Mutating a helical minibinder against a RelE/ParE family toxin

A lone tryptophan sat on a strand near the N terminus of the target, just ahead of a helix bearing both hydrophobic and charged side chains. The target was a RelE/ParE family toxin from a type II toxin-antitoxin system of Bacteroidota, possibly one domain of it.

Target sequence: MNPKYTVIWERNALVEFKSILTYLHTQSSNASRIVKLKMLDRVELLKSNPRLAEADKLKSHPNTNFHAFVVFSYRLTYQIVEKEKLIRILRIRHTSKEPLNY

Starting binder, three helices and 91 residues: NELEEELRELFEEAREIYREKREMFREQVEKSEGDEELREEYERAYETGFGEIDDQDAGVENFLKQGDWKSASSVIENWVELVEIIFGDLQ

Co-folded model of the target and the binder:
């Protein structure tokens, strides 16, 4: 069996995810549901393929495990903690926003 | 430990709510007919959310065993929020 990584959502990511889905729901309940499902589907893929996405260009350091992927107009940033087989979901933000420090 | 017991009771109450929502979802899927392709996609996405919730359950248990009550409490709060996000459109 291939080992799977455990996903932990950091508080900021949960707050941002809920805010995004709430906003999208005011526009279209279908749009909110689709973004929710595609985001969760992508997170599930990380459990078996943690390096599927490119390293986060914002803090592209050789010795960091910071990564990001984009679903529609939203960028999810995560960190791989290899020792504990953890993936920490750090931020979820609209791609038009300025880069953040971690 | 009295604090550990309180945290385990709080988390078990949250688990009961999660199980109830999961059953409501299963009942709605069983009663649904018509667009089978949309139903299967919806069900798969909910099963993905179920798996995420179950994985974080193990994280809460690890913090409780370590006696890290602050981390356990924080993860339980995040767990409850995730359940609300996943099932927010079930009503």
């Amino acid at each position: 069996m291939n080992p799977k990584y455990t996903v932990i959502w950091e508080r900021n990511a949960l707050v941002e995810f809920k805010s995004i889905l709430t906003y999208l729901h005011t526009q279209s309940s279908n749009a909110s549901r689709i973004v929710k499902l595609k985001m969760l589907d992508r997170v599930e893929l990380l459990k078996s393929n943690p390096r599927l996405a490119e390293a986060d260009k914002l803090k592209s350091h050789p010795n960091t495990n910071f990564h990001a992927f984009v679903v529609f107009s939203y960028r999810l940033t995560y960190q791989i903690v290899e020792k504990e087989k953890l993936i920490r979901i750090l931020r979820i933000r609209h791609t038009s926003k300025e880069p953040l420090n971690y | 430990n009295e604090l550990e017991e309180e945290l385990r009771e709080l988390f078990e109450e949250a688990r009961e709510i999660y199980r109830e929502k999961r059953e409501m979802f299963r009942e709605q899927v069983e009663k649904s007919e018509g667009d089978e392709e949309l139903r299967e996609e919806y069900e798969r996405a909910y099963e993905t959310g179920f798996g995420e919730i179950d994985d974080q359950d193990a994280g809460v248990e690890n913090f409780l065993k370590q006696g890290d009550w602050k981390s356990a409490s924080s993860v339980i709060e995040n767990w409850v929020e995730l359940v609300e996000i996943i099932f927010g459109d079930l009503q």

All structures and effects on binding came from prediction, and none from experiment. Each trial mutated the baseline, the best binder up to that point, and was compared with it. The starting baseline had no reliable placement on the target, so its contacts were unknown.

Trial 1. The first mutations were A to K at position 45 and T to I at position 48, in the binder's second helix, and N to V at position 78, in its third. The variant ranked lower. It also lacked a dependable pose, so no contact could explain the result.

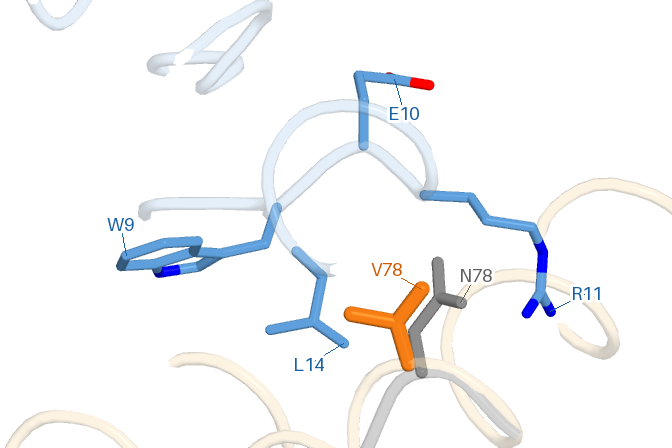
N to V at position 78 near target W9, E10, R11 and L14, with the old side chain gray, the new one orange and the target's residues blue. In every panel, a dashed line is a polar contact in that particular model; a bond that most other predictions lack is treated as absent in the text.

Trial 2. At the end of the third helix and in the following loop came I to D at position 85, I to Y at position 86 and D to R at position 89. This binder was inferior by the score. Two aliphatic side chains had become more polar and a charge was reversed, but the placement stayed too uncertain to show which mattered.

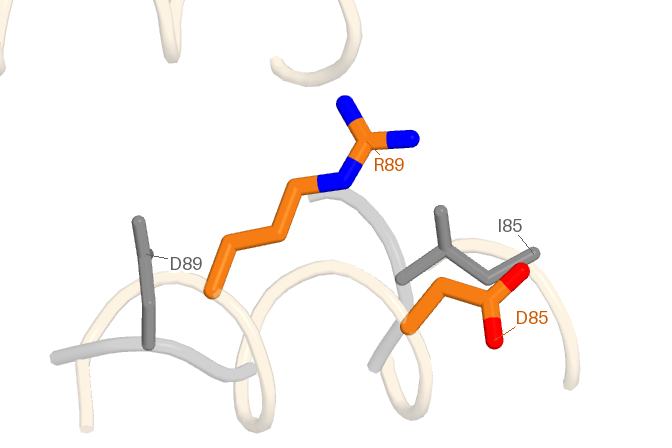
I to D at position 85 and D to R at position 89, with the old binder overlaid on the new pose and no target residue near enough to draw.

Trial 3. Y to E at position 42 and T to I at position 48, in the second helix, were combined with I to L at position 85. The design was predicted to bind worse. No trustworthy interface emerged, and the three effects could not be separated.

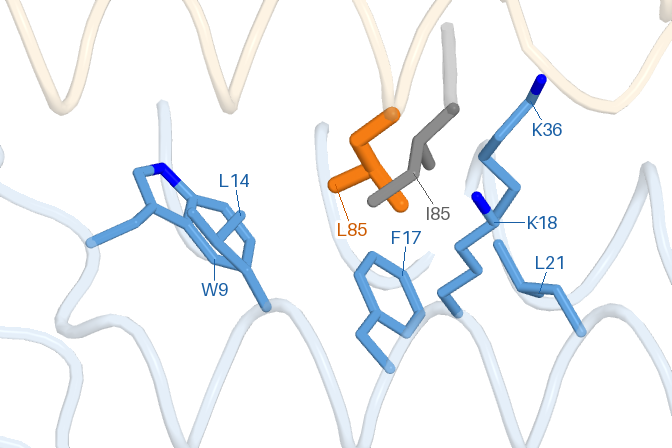
I to L at position 85, with target L14, F17, K18, L21 and K36.

Trial 4. Two large aromatics entered the third helix, through N to W at position 78 and I to Y at position 85. The pair ranked lower. Such rings can bury much surface, but here they produced no convincing pose.

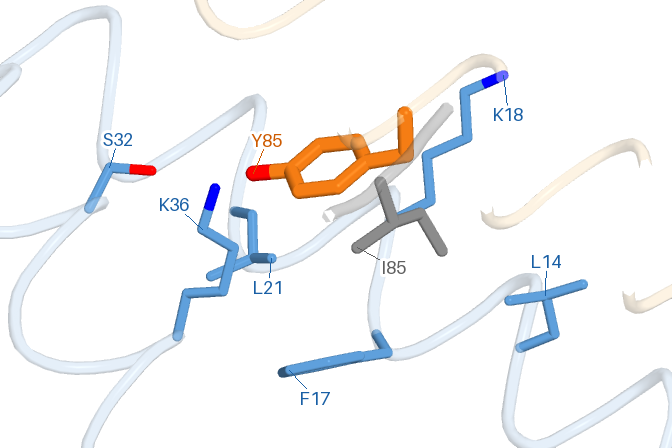
I to Y at position 85 beside target L14, F17, K18, L21 and K36.

Trial 5. E to F at position 52 removed an acid from the second helix, while I to D at position 85 added one to the third. By the score, the result was inferior. Its orientation on the target remained unresolved, as did the cause.

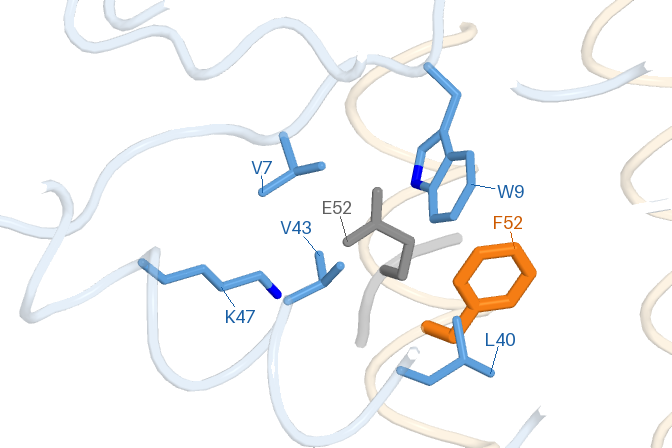
E to F at position 52, with target V7, W9, L40, V43 and K47.

Trial 6. A single mutation, L to D at position 82, put a charge in the third helix. Predicted binding was worse, again without a reliable pose. Aspartate is costly to bury and forms helices less readily than leucine, and either property might have contributed.

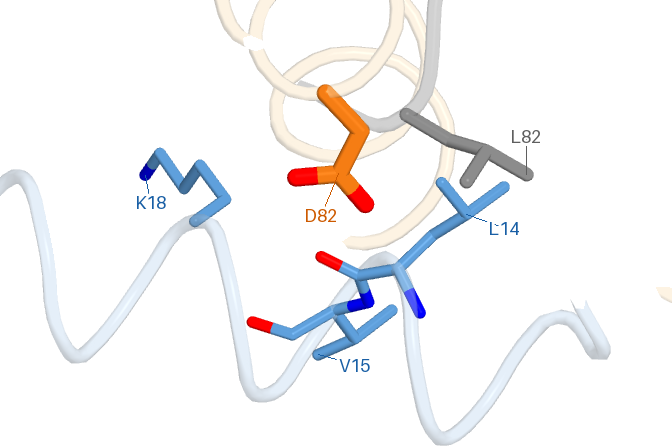
L to D at position 82 near target L14, V15 and K18, with the old binder overlaid on the new pose.

Trial 7. Each helix received one mutation: K to N at position 31, T to I at position 48 and V to H at position 75. The variant ranked higher and became the baseline. A credible pose appeared, with binder I48 against target L40 and D41, while binder N31 and H75 made no consistent contact. Isoleucine plausibly suited the target's leucine better than threonine had. It could not take sole credit, however, having also been present in the lower-ranked trials 1 and 3.

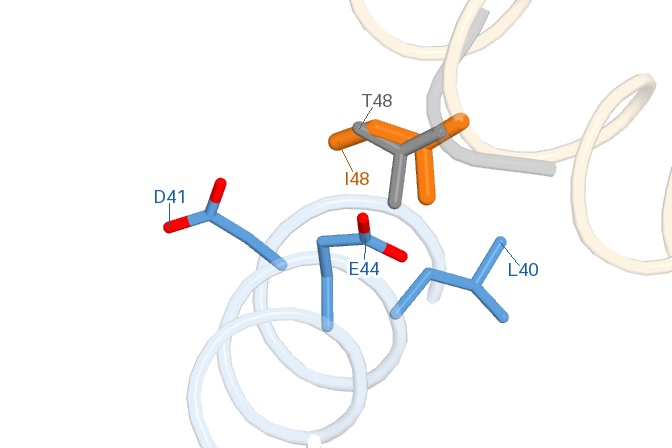
T to I at position 48, with target L40, D41 and E44.

Trial 8. The mutation was E to A at position 52. The glutamate had hydrogen-bonded to target W9 and formed a salt bridge with target K47, but lay near the like charge of target E44. Alanine was superior by the score and was carried forward. It held no lasting contact itself; binder Q56 gained packing on target W9, while binder Y42 and A45 lost hold of target R33 and L37, respectively. Relief from repulsion and alanine's preference for helices may have outweighed the lost bonds.

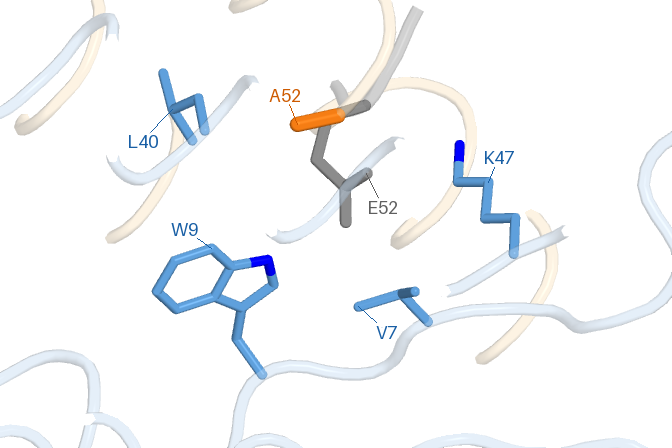
E to A at position 52 among target V7, W9, L40 and K47.

Trial 9. Next came I to D at position 86, where the isoleucine had rested on target L40 and its backbone had hydrogen-bonded to target K36. The design was predicted to bind far worse, and its pose became unreliable. A carboxylate was probably a poor neighbour for the target's leucine, even with a lysine nearby.

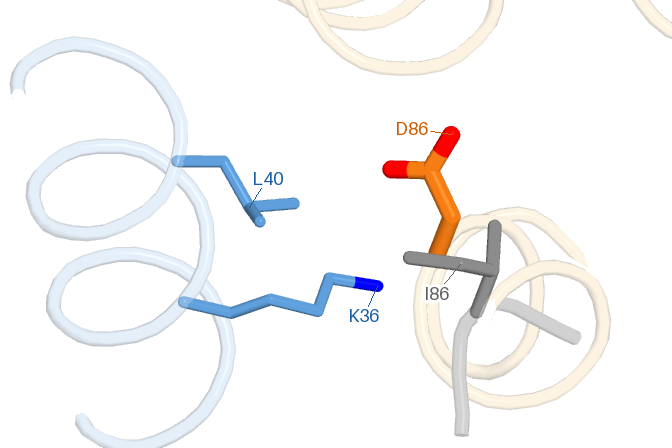
I to D at position 86, with target K36 and L40.

Trial 10. Three small hydroxyl-bearing residues were introduced: R to S at position 44, Q to T at position 56 and I to T at position 85. Binder R44 had lain against target L37, and Q56 against target I8 and W9, with a hydrogen bond to the W9 backbone. Binder I85 had covered target L14, F17 and K18, its backbone bonding to K36. The variant ranked far lower and lost its defined placement. Shortening side chains at three separate patches probably removed too much packing.

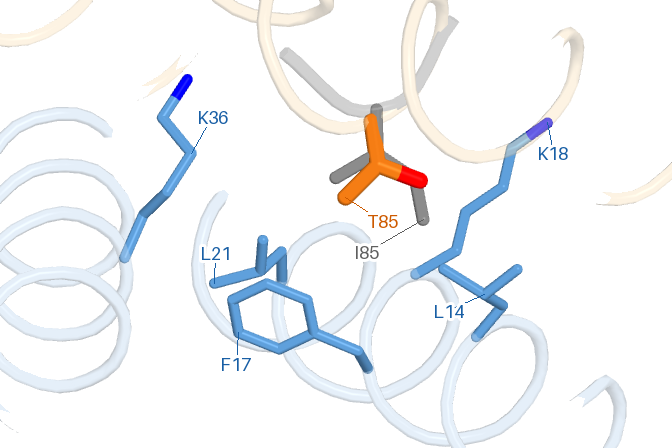
I to T at position 85 facing target L14, F17, K18, L21 and K36.

Trial 11. This trial combined Y to Q at position 42, Q to N at position 66 and L to V at position 82. Of the old residues only L82 had a persistent partner, target L14. The combination was inferior by the score. Binder V82 still met L14, Q42 grazed target R33, and N66 stayed out of contact. Binder A45 replaced R44 against target L37, and binder Q56 slipped off target W9. The smaller valine may have filled its space less well, though it was not tested alone.

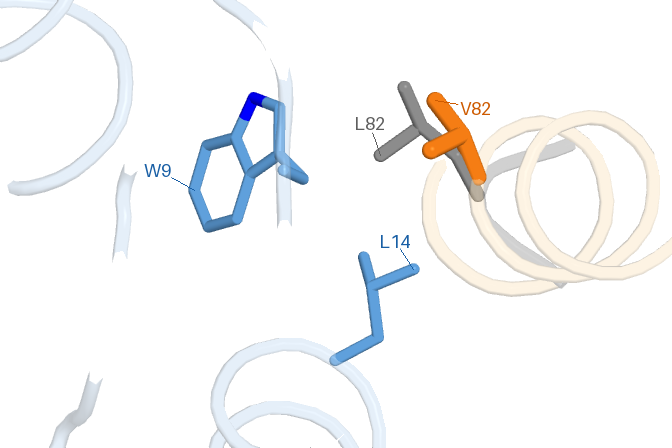
L to V at position 82, with target W9 and L14.

Trial 12. A to G at position 52 removed a methyl group that had made no regular target contact. The variant ranked far lower. Glycine only brushed target K47, while binder R44 and N78 lost their packing on target L37 and R11, respectively. The new glycine followed binder G51, and the pair probably loosened the helix, which would explain why a residue making so little contact mattered.

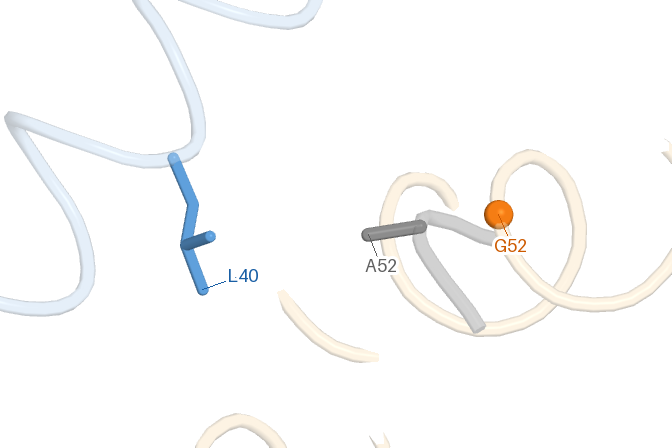
A to G at position 52 near target L40.

Trial 13. I to A at position 85 was paired with L to M at position 90. The isoleucine had sat on target L14, F17 and K18, whereas the leucine, in the terminal loop, had no stable partner. Predicted binding was far worse, and no dependable pose remained. As in trial 10, a smaller residue at position 85 was the likely cause, although neither trial isolated it.

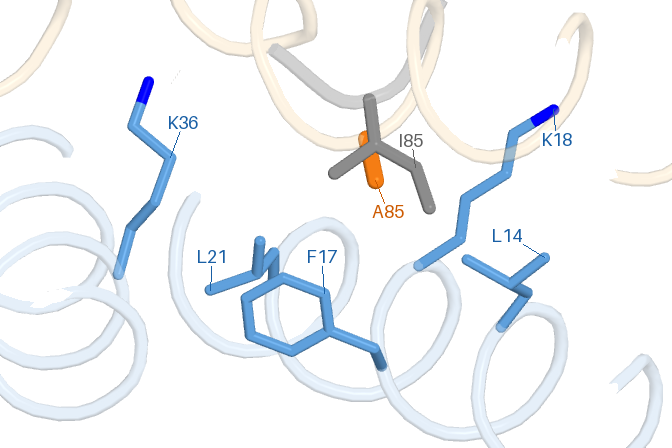
I to A at position 85, with target L14, F17, K18, L21 and K36.

Trial 14. The mutations were D to S at position 55, E to D at position 81 and I to L at position 85. Binder D55 had paired with target K47 while lying near the acidic E44. Binder E81 had touched target L14 and paired with K18, next to the patch under binder I85. The variant ranked about level, and the baseline was kept. Binder S55 packed on target V7 and bonded to its backbone, D81 switched to a salt bridge with target R11, and L85 contacted target F17, K18, L21 and K36. Binder E84 lost its bridge to K18. Leucine seemed an adequate substitute here, though gains and losses may have cancelled.

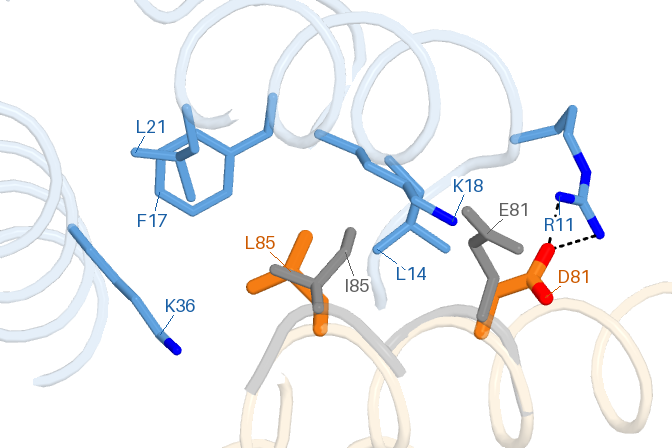
I to L at position 85 and E to D at position 81, with target R11, L14, F17, K18, L21 and K36.

Trial 15. Y to M at position 42 accompanied E to N at position 77 and E to F at position 81. The tyrosine had no sustained contact, but the glutamates had formed salt bridges with target R11 and K18, respectively. This design was predicted to bind worse. Binder F81 lay on target L14 and K18, while M42 and N77 found no regular partner. The pose shifted, moving binder Q56 from target W9 to the backbone of V7. The phenyl ring probably could not repay the lost charge pairing.

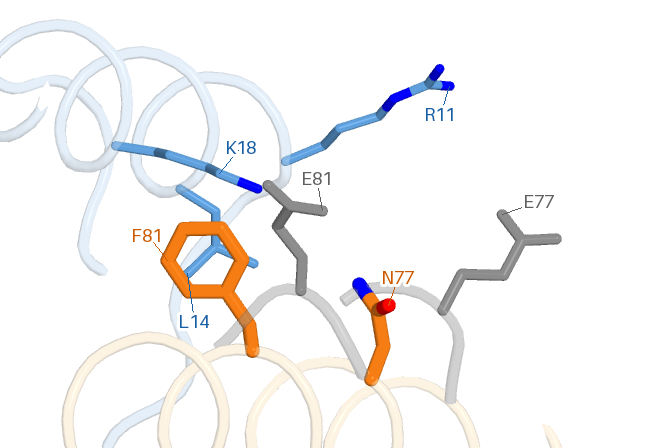
E to F at position 81 and E to N at position 77 opposite target R11, L14 and K18.

Trial 16. The sole mutation was N to K at position 78, where asparagine had nestled against target R11 and L14. Lysine proved far inferior by the score. It kept those contacts and added a salt bridge to target E10, but binder Q56 lost target W9, and binder Y42 and A45 replaced R44 at target L37. A long cation beside R11 may have disturbed the fit more than the new bridge helped.

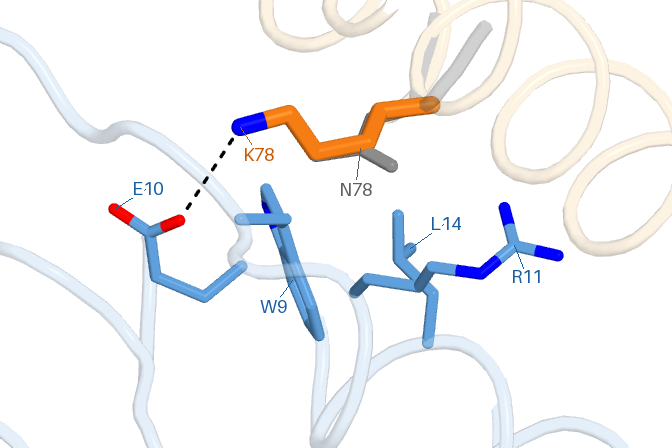
N to K at position 78, with target W9, E10, R11 and L14.

Trial 17. L to P at position 82 replaced a residue that had leaned on target L14. The binder ranked far lower and could no longer be placed with confidence. Proline cannot donate a backbone hydrogen bond, so it probably distorted the third helix as well as removing the leucine's packing.

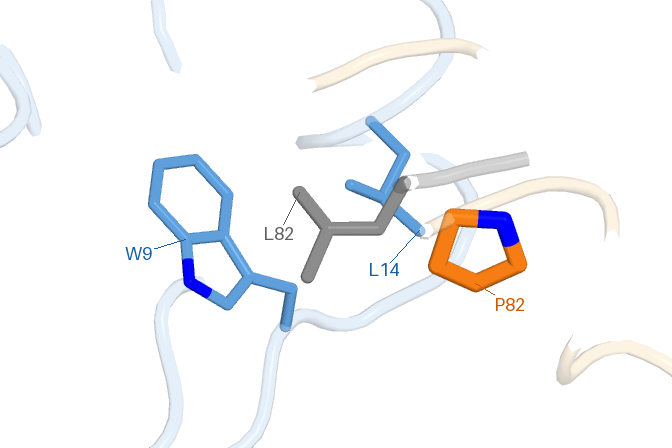
L to P at position 82 near target W9 and L14.

Trial 18. D to S at position 55 returned, now with Q to M at position 56. The aspartate had lain between attraction to target K47 and repulsion from E44; the glutamine had touched target I8 and W9 and bonded to the W9 backbone. The pair was predicted to bind far better and became the baseline. Binder S55 hydrogen-bonded to the backbone of target V7, and M56 packed on I8 and W9. Binder F63 also reached I8, and the backbone of binder G51 bonded to target K47, although binder E84 lost its bridge to K18. A small polar residue beside a flexible hydrophobic one apparently suited this strand, but neither mutation was tested alone.

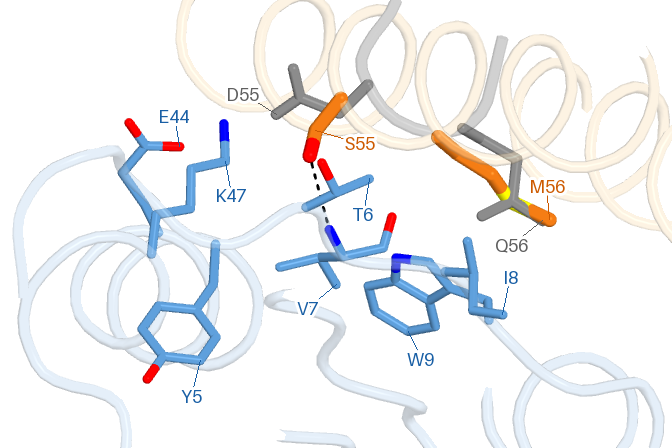
Q to M at position 56 and D to S at position 55 beside target V7, I8, W9, E44 and K47.

Trial 19. M to Q at position 56 was combined with N to V at position 78 and I to L at position 86. Binder M56 had covered target I8 and W9, and I86 had met target L40 and K36. Binder N78, besides touching target R11 and L14, had bonded to the W9 backbone in this baseline. The variant ranked lower. Glutamine regained its own bond to that backbone, but V78 offered only packing, and L86 merely skimmed K36. Binder H75 and L82 also lost target I8 and W9, respectively. These losses probably outweighed the gains, which included a salt bridge from binder E77 to target R11.

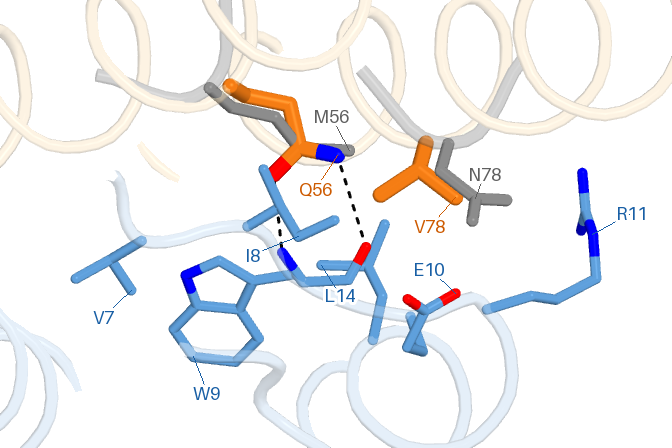
N to V at position 78 and M to Q at position 56, with target V7, I8, W9, E10, R11 and L14.

The best design overall was that of trial 18, which also carried the mutations of trials 7 and 8. It ranked far higher than the start and had a confidently predicted interface.

Final binder: NELEEELRELFEEAREIYREKREMFREQVENSEGDEELREEYERAYEIGFGAIDSMDAGVENFLKQGDWKSASSHIENWVELVEIIFGDLQ

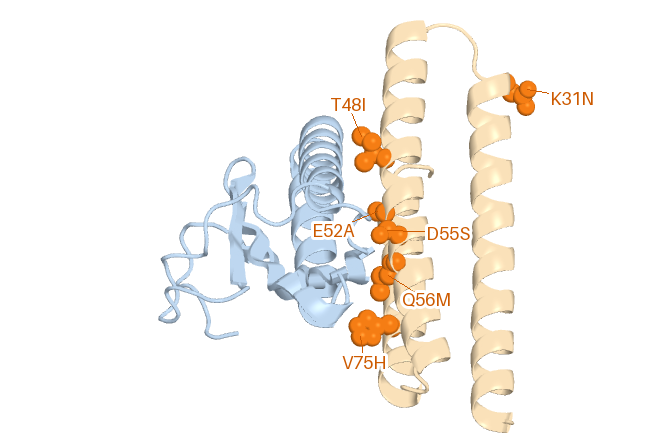
The final complex, with the target pale blue, the binder pale orange and side chains that differ from the start as orange spheres.

The predictions favored hydrophobic cover for three parts of this target. Binder M56, F63 and L82 covered the strand at I8 and W9, helped by H75. Binder L82 and I85 met the helical patch at L14 and F17, with position 85 apparently needing an aliphatic side chain as large as isoleucine or leucine. Binder A45, I48 and I86 lay along target L37 and L40.

Polar groups completed the modelled fit. The compact S55 and N78 of the binder bonded to the target backbone at V7 and W9, while binder E41, E81 and D89 paired with target R33, K18 and K36, respectively. Near target E44, the favored design had alanine at position 52 and serine at 55 in place of acids. The predictions argued against glycine at 52, lysine at 78, proline at 82, aspartate at 82 or 86 and, less directly, shrinking position 85 or removing the acids at 77 and 81 together.